# A minibinder at the surface of a bacterial serine protease

Target, a bacterial serine protease: MQLFTQQVVTIGKVTPQHIEMLGTGFFISKNKVATTRHVVGNQSEGIVILAPHINDINDINAYQDTSDNRCRPIQAQIVDIDPIKDLAILEIDGELTGKLPEIGGFDEVSVSEEVGIFGFPHSVEGRRVLTFQKAEVGAKVLLDSNGIKSKHAVINIQSRPGQSGSLVFSPRLNKIVGILVGAYAPDNSGGISLGGINPRELHQTTHCISSEYLREML

Starting minibinder, 69 residues: SLLDYLGLGSEEKLKKQMSPLMPIAFRQAIEQVEENKDDPEVQKEVIDGFLKRYRKFKRGEYYLEYKRR

This is the structural model for those sequences.
Amino acid sequence: MQLFTQQVVTIGKVTPQHIEMLGTGFFISKNKVATTRHVVGNQSEGIVILAPHINDINDINAYQDTSDNRCRPIQAQIVDIDPIKDLAILEIDGELTGKLPEIGGFDEVSVSEEVGIFGFPHSVEGRRVLTFQKAEVGAKVLLDSNGIKSKHAVINIQSRPGQSGSLVFSPRLNKIVGILVGAYAPDNSGGISLGGINPRELHQTTHCISSEYLREML
Amino acid sequence: SLLDYLGLGSEEKLKKQMSPLMPIAFRQAIEQVEENKDDPEVQKEVIDGFLKRYRKFKRGEYYLEYKRR
């Protein structure tokens, strides 16, 4: 499977002393980055993107130095939001050079197919390590939010905080097919009223939304 | 690197990208001082942290640091 590096970025916010990492995003055009709306929240300014530590994850000698927290942030601005689908588009002042993969969707993908997931697990905890994960499509589902159904897929990995906005790639199609949006939890495990959730009872189901909806936001 | 892909390989372009972030960080510092009006040690840490960052920028160090655990 071809592996992506510089097209996949962390999303962060400026603070007085540091950058706080919020999640993952990826370039969908030369100057636009897709992520989830909940990653950027209500930020009106101070959103940045951070490149991976390394230029090419395919380089056998490329190690990501976890002791180096230096970054060269690139300012990004929210230019579109879909709160029902939990999607956001950011724009930068500049253009990515090189070829980007085409944007497909889950209509082109079958259950049991292999996909690659590119993101930054635990980025919200200060870990900026571009990580590749291989998974299978476990189900294709329609999720309802306020009477609007949208195409999602369940993938056979357990997602970590900071992976929201990860690029989901089909090597068979050579296309982006989805965006990792998060784990599904049963209603009784997601309740706020009691505060206690038994982690051993969590069998998280990772959902991705079809990337076809990003084409509508260009 | 992403900087090469974006054409930001020169110090002038890096400076241009970082310059707008300094006022944003300053406004965030003022907001945090107001939120912690009863805690002078937190206020000092926030202001000193911003000033340290800003002085590095003025010296030509065009990077920030992300928070680690």

The site spans strands and loops of the target. The binder's helix 1 lies against target Phe27, Ile74 and Leu96, helices 2 and 3 meet around target Pro16, and the C-terminal tail runs along target Ile19 and Asn69 to Cys71. All structures and binding changes here are computed predictions, not measurements. Each step mutates the binder and is compared with the best design so far.

## Helix 2 and the tail

Problem: Binder Ile24 rests on target Val14, Glu45 and Gly46. True or false: Ile24Gly would cost the binder some of its predicted binding.

Solution: True, much of it is lost, and no reliable bound arrangement emerges. Glycine probably removes useful packing and loosens the helix as well. Ile24 stays.

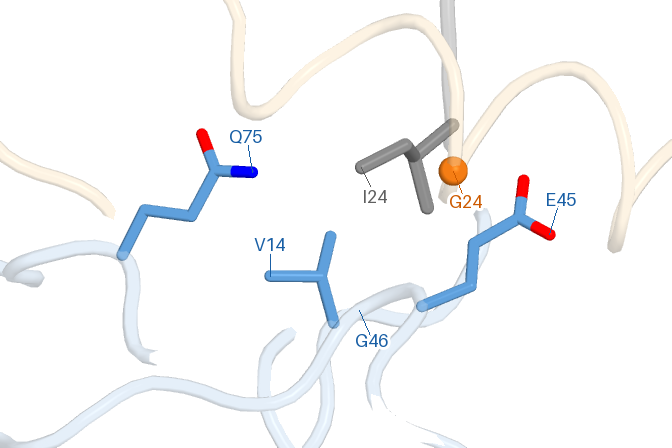
Ile24Gly near target Val14, Glu45 and Gly46, with the old side chain gray, the new residue orange and the target's residues blue. Dashes in these pictures mark polar contacts in a single prediction; the text counts only contacts that most of the models share.

Problem: In the tail, Glu65 shares a backbone hydrogen bond with target Ile19 and touches Asn69 and Arg70. What's the verdict on Glu65Val?

Solution: Unfavourable, with far weaker predicted binding. The binder cannot be placed with confidence, perhaps because a branched, nonpolar side chain suits this polar spot poorly. Valine is dropped.

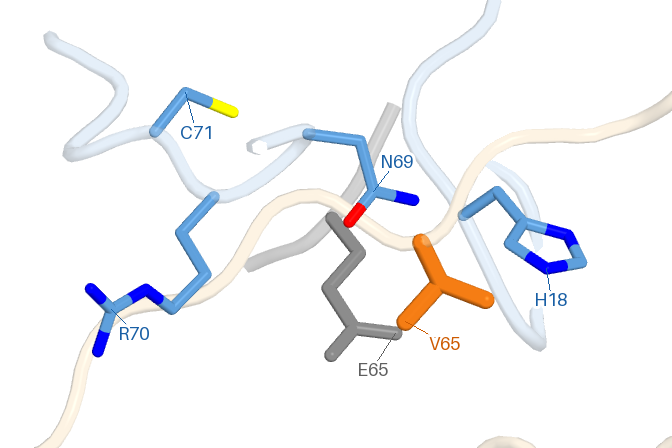
Glu65Val, laid onto the earlier pose, beside target Asn69 and Arg70.

Problem: Give a verdict on Glu65Asp, which shortens that same side chain: tighter, looser, or same binding?

Solution: Tighter, as modelled. Asp65 keeps target Ile19 and Asn69 but leaves Arg70, while binder Ser1 gains a hydrogen bond to target Asp56 and binder Leu2 meets target Gln6. A shorter polar group may fit more easily here. Glu65Asp is carried forward.

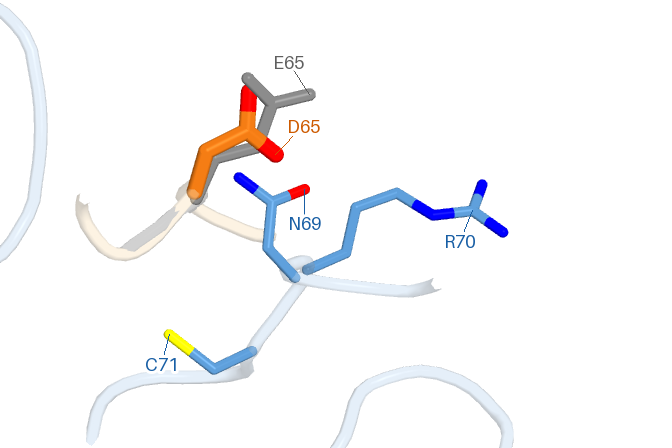
Glu65Asp beside target Asn69, Arg70 and Cys71.

## The faces of helices 2 and 3

Problem: Val46, in helix 3, touches target Pro16. What effect does Val46Ile have on affinity?

Solution: Predicted affinity decreases. Ile46 still touches the proline, but the distant bond from binder Ser1 to target Asp56 disappears. The extra carbon may crowd the helices, though the contacts do not show this. Val46 stays.

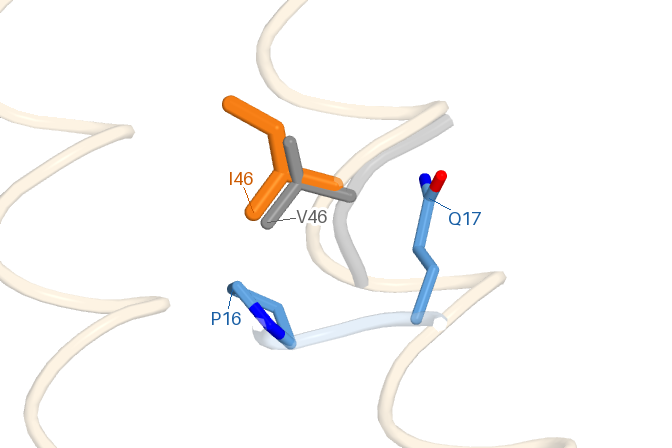
Val46Ile beside target Pro16 and Gln17.

Problem: Arg27, in helix 2, forms a salt bridge with target Glu45. Could you tell me whether Arg27Lys improves affinity?

Solution: No, computed affinity drops. Lysine keeps the bridge, although helix 1 loses contacts with target Asp56 and Ala51. Charge alone seems insufficient, and arginine's broad guanidinium group may pair better with the carboxylate. Arg27 stays.

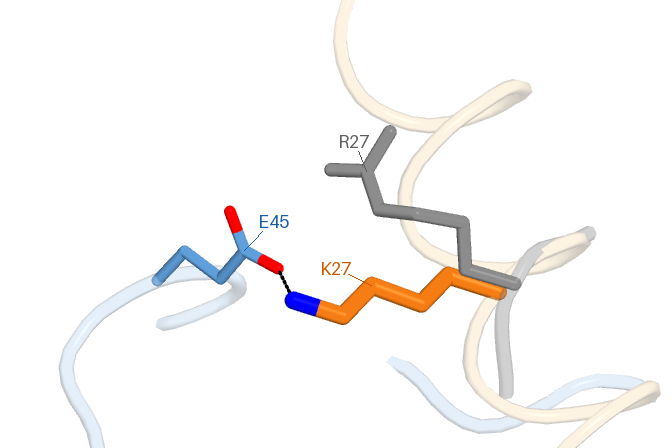
Arg27Lys opposite target Glu45.

## The tail along the target's loop

Problem: Binder Tyr63 lies against target His53 and Arg70. Suppose Tyr63Asp were present. Would this become a poorer binder?

Solution: Yes, a far poorer one in the prediction. Asp63 only grazes target Arg70 to Arg72, and binder Tyr62 and Ser1 lose hydrogen bonds to the target. The ring likely supplies a packing surface that aspartate cannot, even near two arginines. Tyr63 stays.

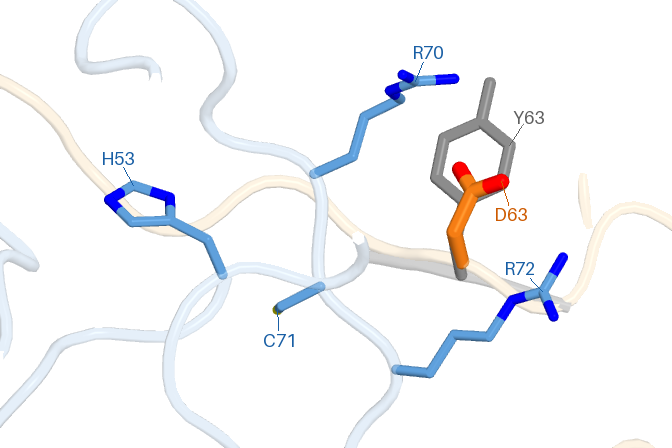
Tyr63Asp near target His53, Arg70 and Arg72.

Problem: Binder Asp65 pairs with the backbone of target Ile19 and touches Asn69. True or false: Asp65Tyr would cost some binding.

Solution: True, and the predicted loss is large. As with valine, the binder's placement becomes uncertain, suggesting that this position tolerates bulky or greasy groups poorly. Asp65 stays.

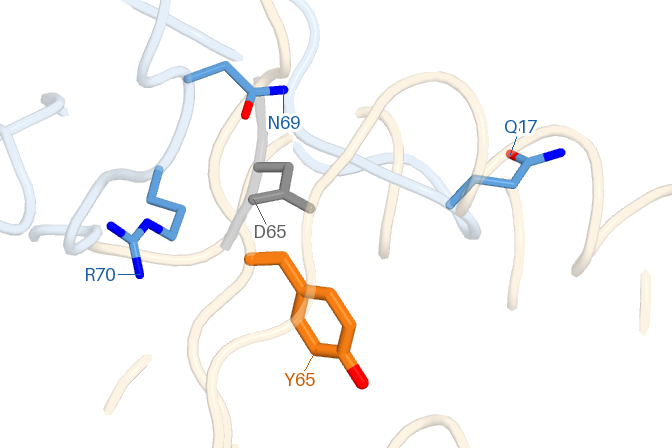
Asp65Tyr, laid onto the earlier pose, near target Gln17, Asn69 and Arg70.

Problem: Binder Leu64 sits against target Ile19 and Pro73 and bonds backbone to backbone with Cys71. What's the verdict on Leu64Ile?

Solution: Neutral. Predicted binding is about unchanged. Ile64 keeps those contacts and adds target His18, while binder Tyr62 loses its bond to target Arg72. A hydrophobic group of equal size apparently does the same job. Leu64 is kept.

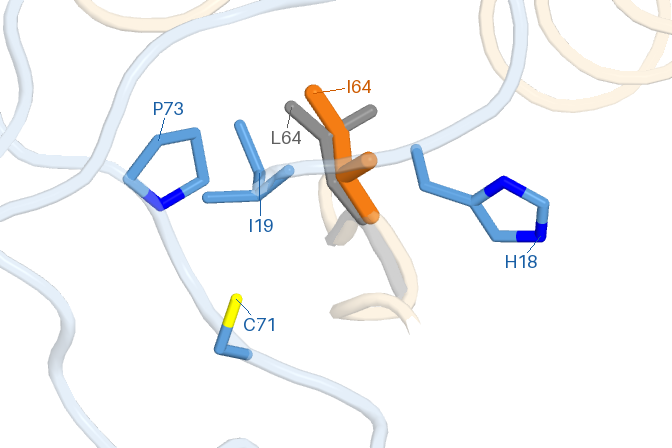
Leu64Ile among target His18, Ile19, Cys71 and Pro73.

Problem: Binder Arg68 hydrogen-bonds to the backbone of target Ser67 and touches Asn69. Is binding with Arg68Tyr tighter, looser, or the same?

Solution: Much looser, as computed. Tyr68 still touches target Asn69 but lacks the hydrogen bond, and contacts shift elsewhere. Arginine's long, flexible donor probably reaches the loop's backbone where a rigid ring cannot. Arg68 stays.

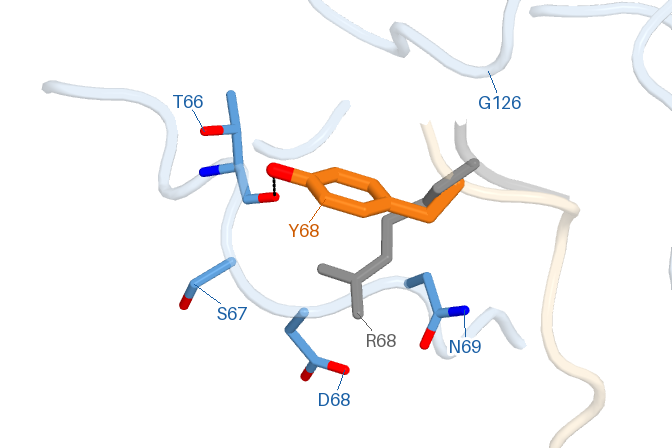
Arg68Tyr beside target Thr66, Ser67 and Asn69.

## Around target Pro16 and Ile19

Problem: Arg53, in helix 3, hydrogen-bonds to the backbone of target Thr15, Gln17 and His18 and leans on the latter two. How does Arg53Asn affect affinity?

Solution: Predicted affinity increases. Asn53 bonds to the backbone of target Pro16 and Gln17, and binder Phe50 gains a backbone bond to that proline. In the tail, Tyr66 replaces Tyr63 against target His53, and Leu64 leaves target Pro73. The shorter side chain may let helix 3 settle closer. Arg53Asn is carried forward with Glu65Asp.

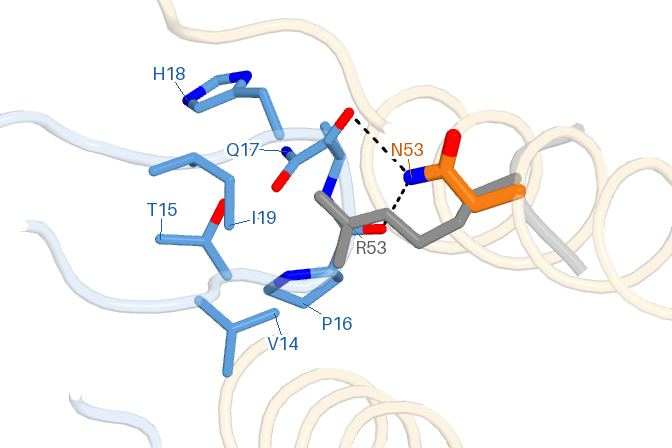
Arg53Asn beside the target stretch from Val14 to Ile19.

Problem: In the tail, Tyr66 contacts target Ile19, Met21, His53, Cys71 and Arg128, and both touches and hydrogen-bonds to Asn69. Could you tell me whether Tyr66Gln improves affinity?

Solution: No, modelled affinity drops sharply. Gln66 merely touches target Asn69, without the backbone bonds. The aromatic ring probably anchors the tail in this partly hydrophobic patch. Tyr66 stays.

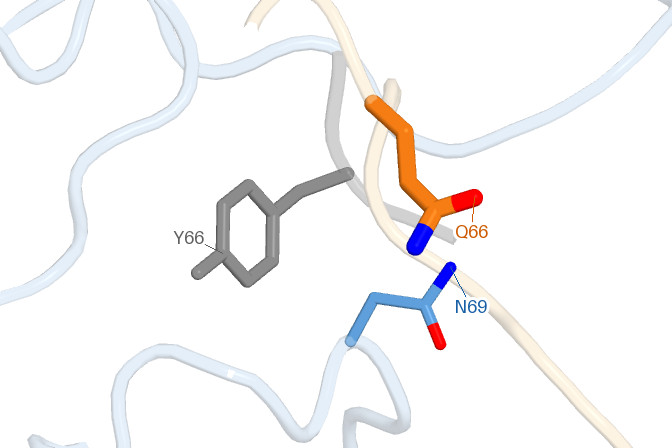
Tyr66Gln beside target Asn69, with the old binder laid onto the new pose.

Problem: Ala29, in helix 2, sits against target Pro16. Suppose Ala29Glu were present. Would this become a poorer binder?

Solution: Yes, it is predicted to be much poorer, with no dependable placement on the target. There is likely little room for a long, charged group against the nonpolar proline ring. Ala29 stays.

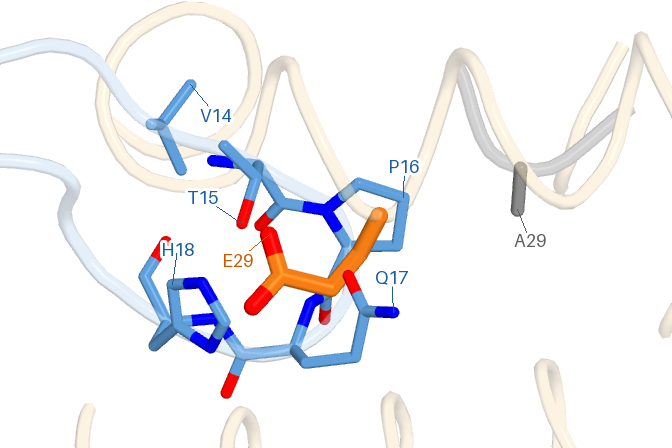
Ala29Glu, laid onto the earlier pose, near target Pro16 and its neighbours.

Problem: Binder Leu64 now touches target Ile19 and pairs with the backbone of Cys71. True or false: Leu64Ala would cost some binding.

Solution: True, predicted binding falls steeply. Ala64 touches target Met21 and Cys71 and pairs with Asn69, while binder Tyr62 takes over the bond to target Cys71. Without a large hydrophobic group to hold it, the tail appears to slip by two residues. Leu64 stays.

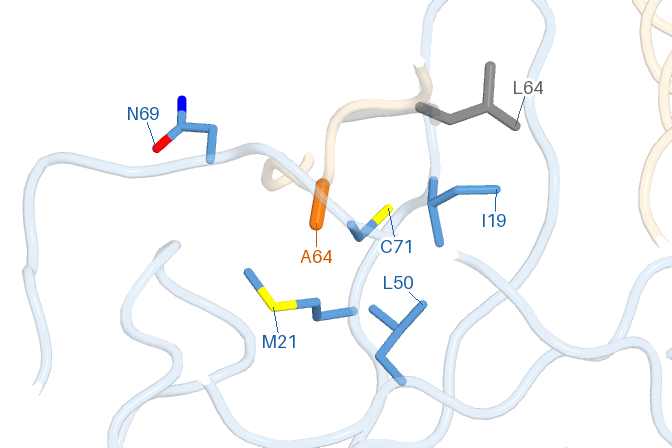
Leu64Ala near target Ile19, Met21, Asn69 and Cys71, with the old binder laid onto the new pose.

Problem: What's the verdict on Leu64Arg, at that same position beside target Ile19 and Cys71?

Solution: Unfavourable, with far weaker computed binding. Arg64 pairs with the backbone of target Ile19 instead and touches Asn69, and binder Tyr5 loses its bonds to target Thr97. A charge in this hydrophobic spot probably displaces the tail. Leu64 stays.

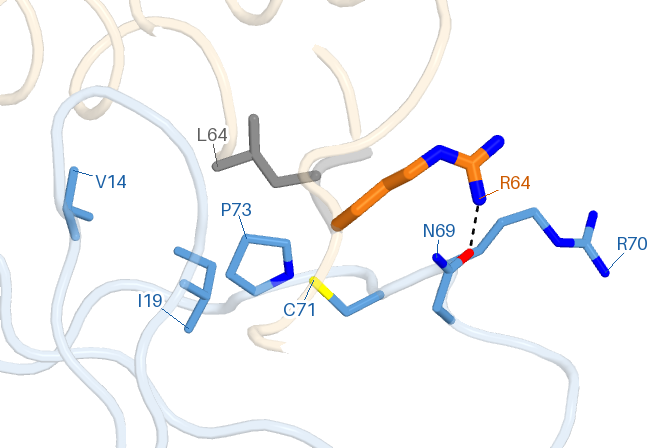
Leu64Arg near target Ile19, Asn69, Cys71 and Pro73.

Problem: Gln28, in helix 2, hydrogen-bonds to the backbone of target Val14 and touches Pro16. Give a verdict on Gln28Ile: tighter, looser, or same binding?

Solution: About the same, as predicted. Ile28 lies against both residues without the hydrogen bond, and binder Tyr66 leaves target His53. Nonpolar packing may make up for the lost bond. Gln28 is kept.

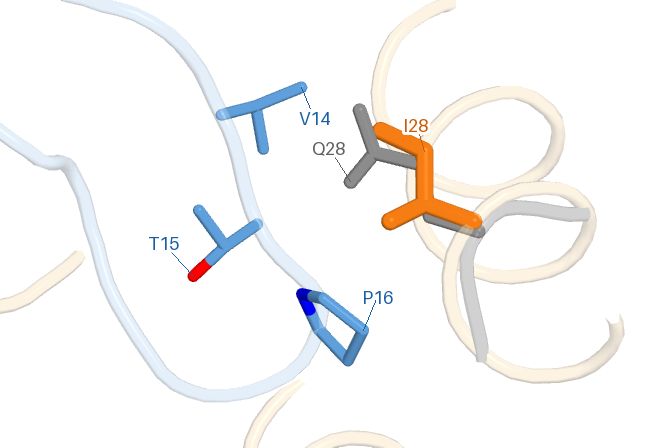
Gln28Ile beside target Val14, Thr15 and Pro16.

Problem: In the tail, Asp65 still pairs with target Ile19 and touches Asn69. What effect does Asp65Asn have on affinity?

Solution: No discernible effect on predicted affinity. Asn65 keeps both contacts and adds a hydrogen bond to target Asn69, while binder Leu8 and Tyr66 lose target Gly94 and His53, respectively. Small size and polarity seem to matter more here than charge. Asp65 is kept.

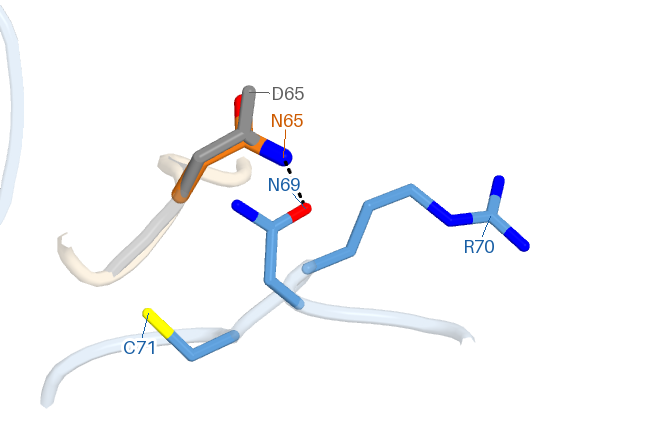
Asp65Asn beside target Asn69, Arg70 and Cys71.

## The whole interface

The best design overall, predicted to bind far better than the start, carries Arg53Asn+Glu65Asp: SLLDYLGLGSEEKLKKQMSPLMPIAFRQAIEQVEENKDDPEVQKEVIDGFLKNYRKFKRGEYYLDYKRR

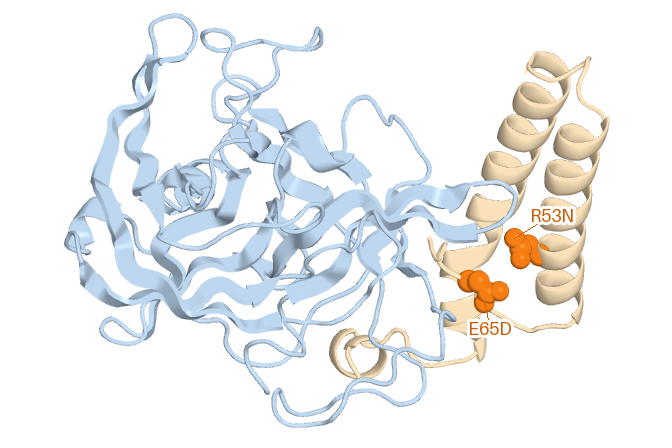
The final complex, with the target pale blue, the binder pale orange and the side chains of Arg53Asn+Glu65Asp as orange spheres.

The predictions favour a tail whose backbone pairs with target Ile19, Asn69 and Cys71. That tail does best with tyrosine at binder positions 63 and 66, leucine or isoleucine at 64, a short polar aspartate or asparagine at 65, and arginine at 68 to reach the target's backbone.

Around target Pro16, they favour compact binder residues: Ala29, Val46 and the hydrogen-bonding Asn53, with either glutamine or isoleucine at 28. Nearby, binder Ile24 supplies packing and Arg27 is preferred to lysine opposite target Glu45. Helix 1 adds a leucine-rich contact surface that these steps leave untested.

The predictions argue against stripping large side chains from binder positions 24, 63, 64 or 66, placing a long charged group at 29 or 64, and using valine or tyrosine at 65 or tyrosine at 68.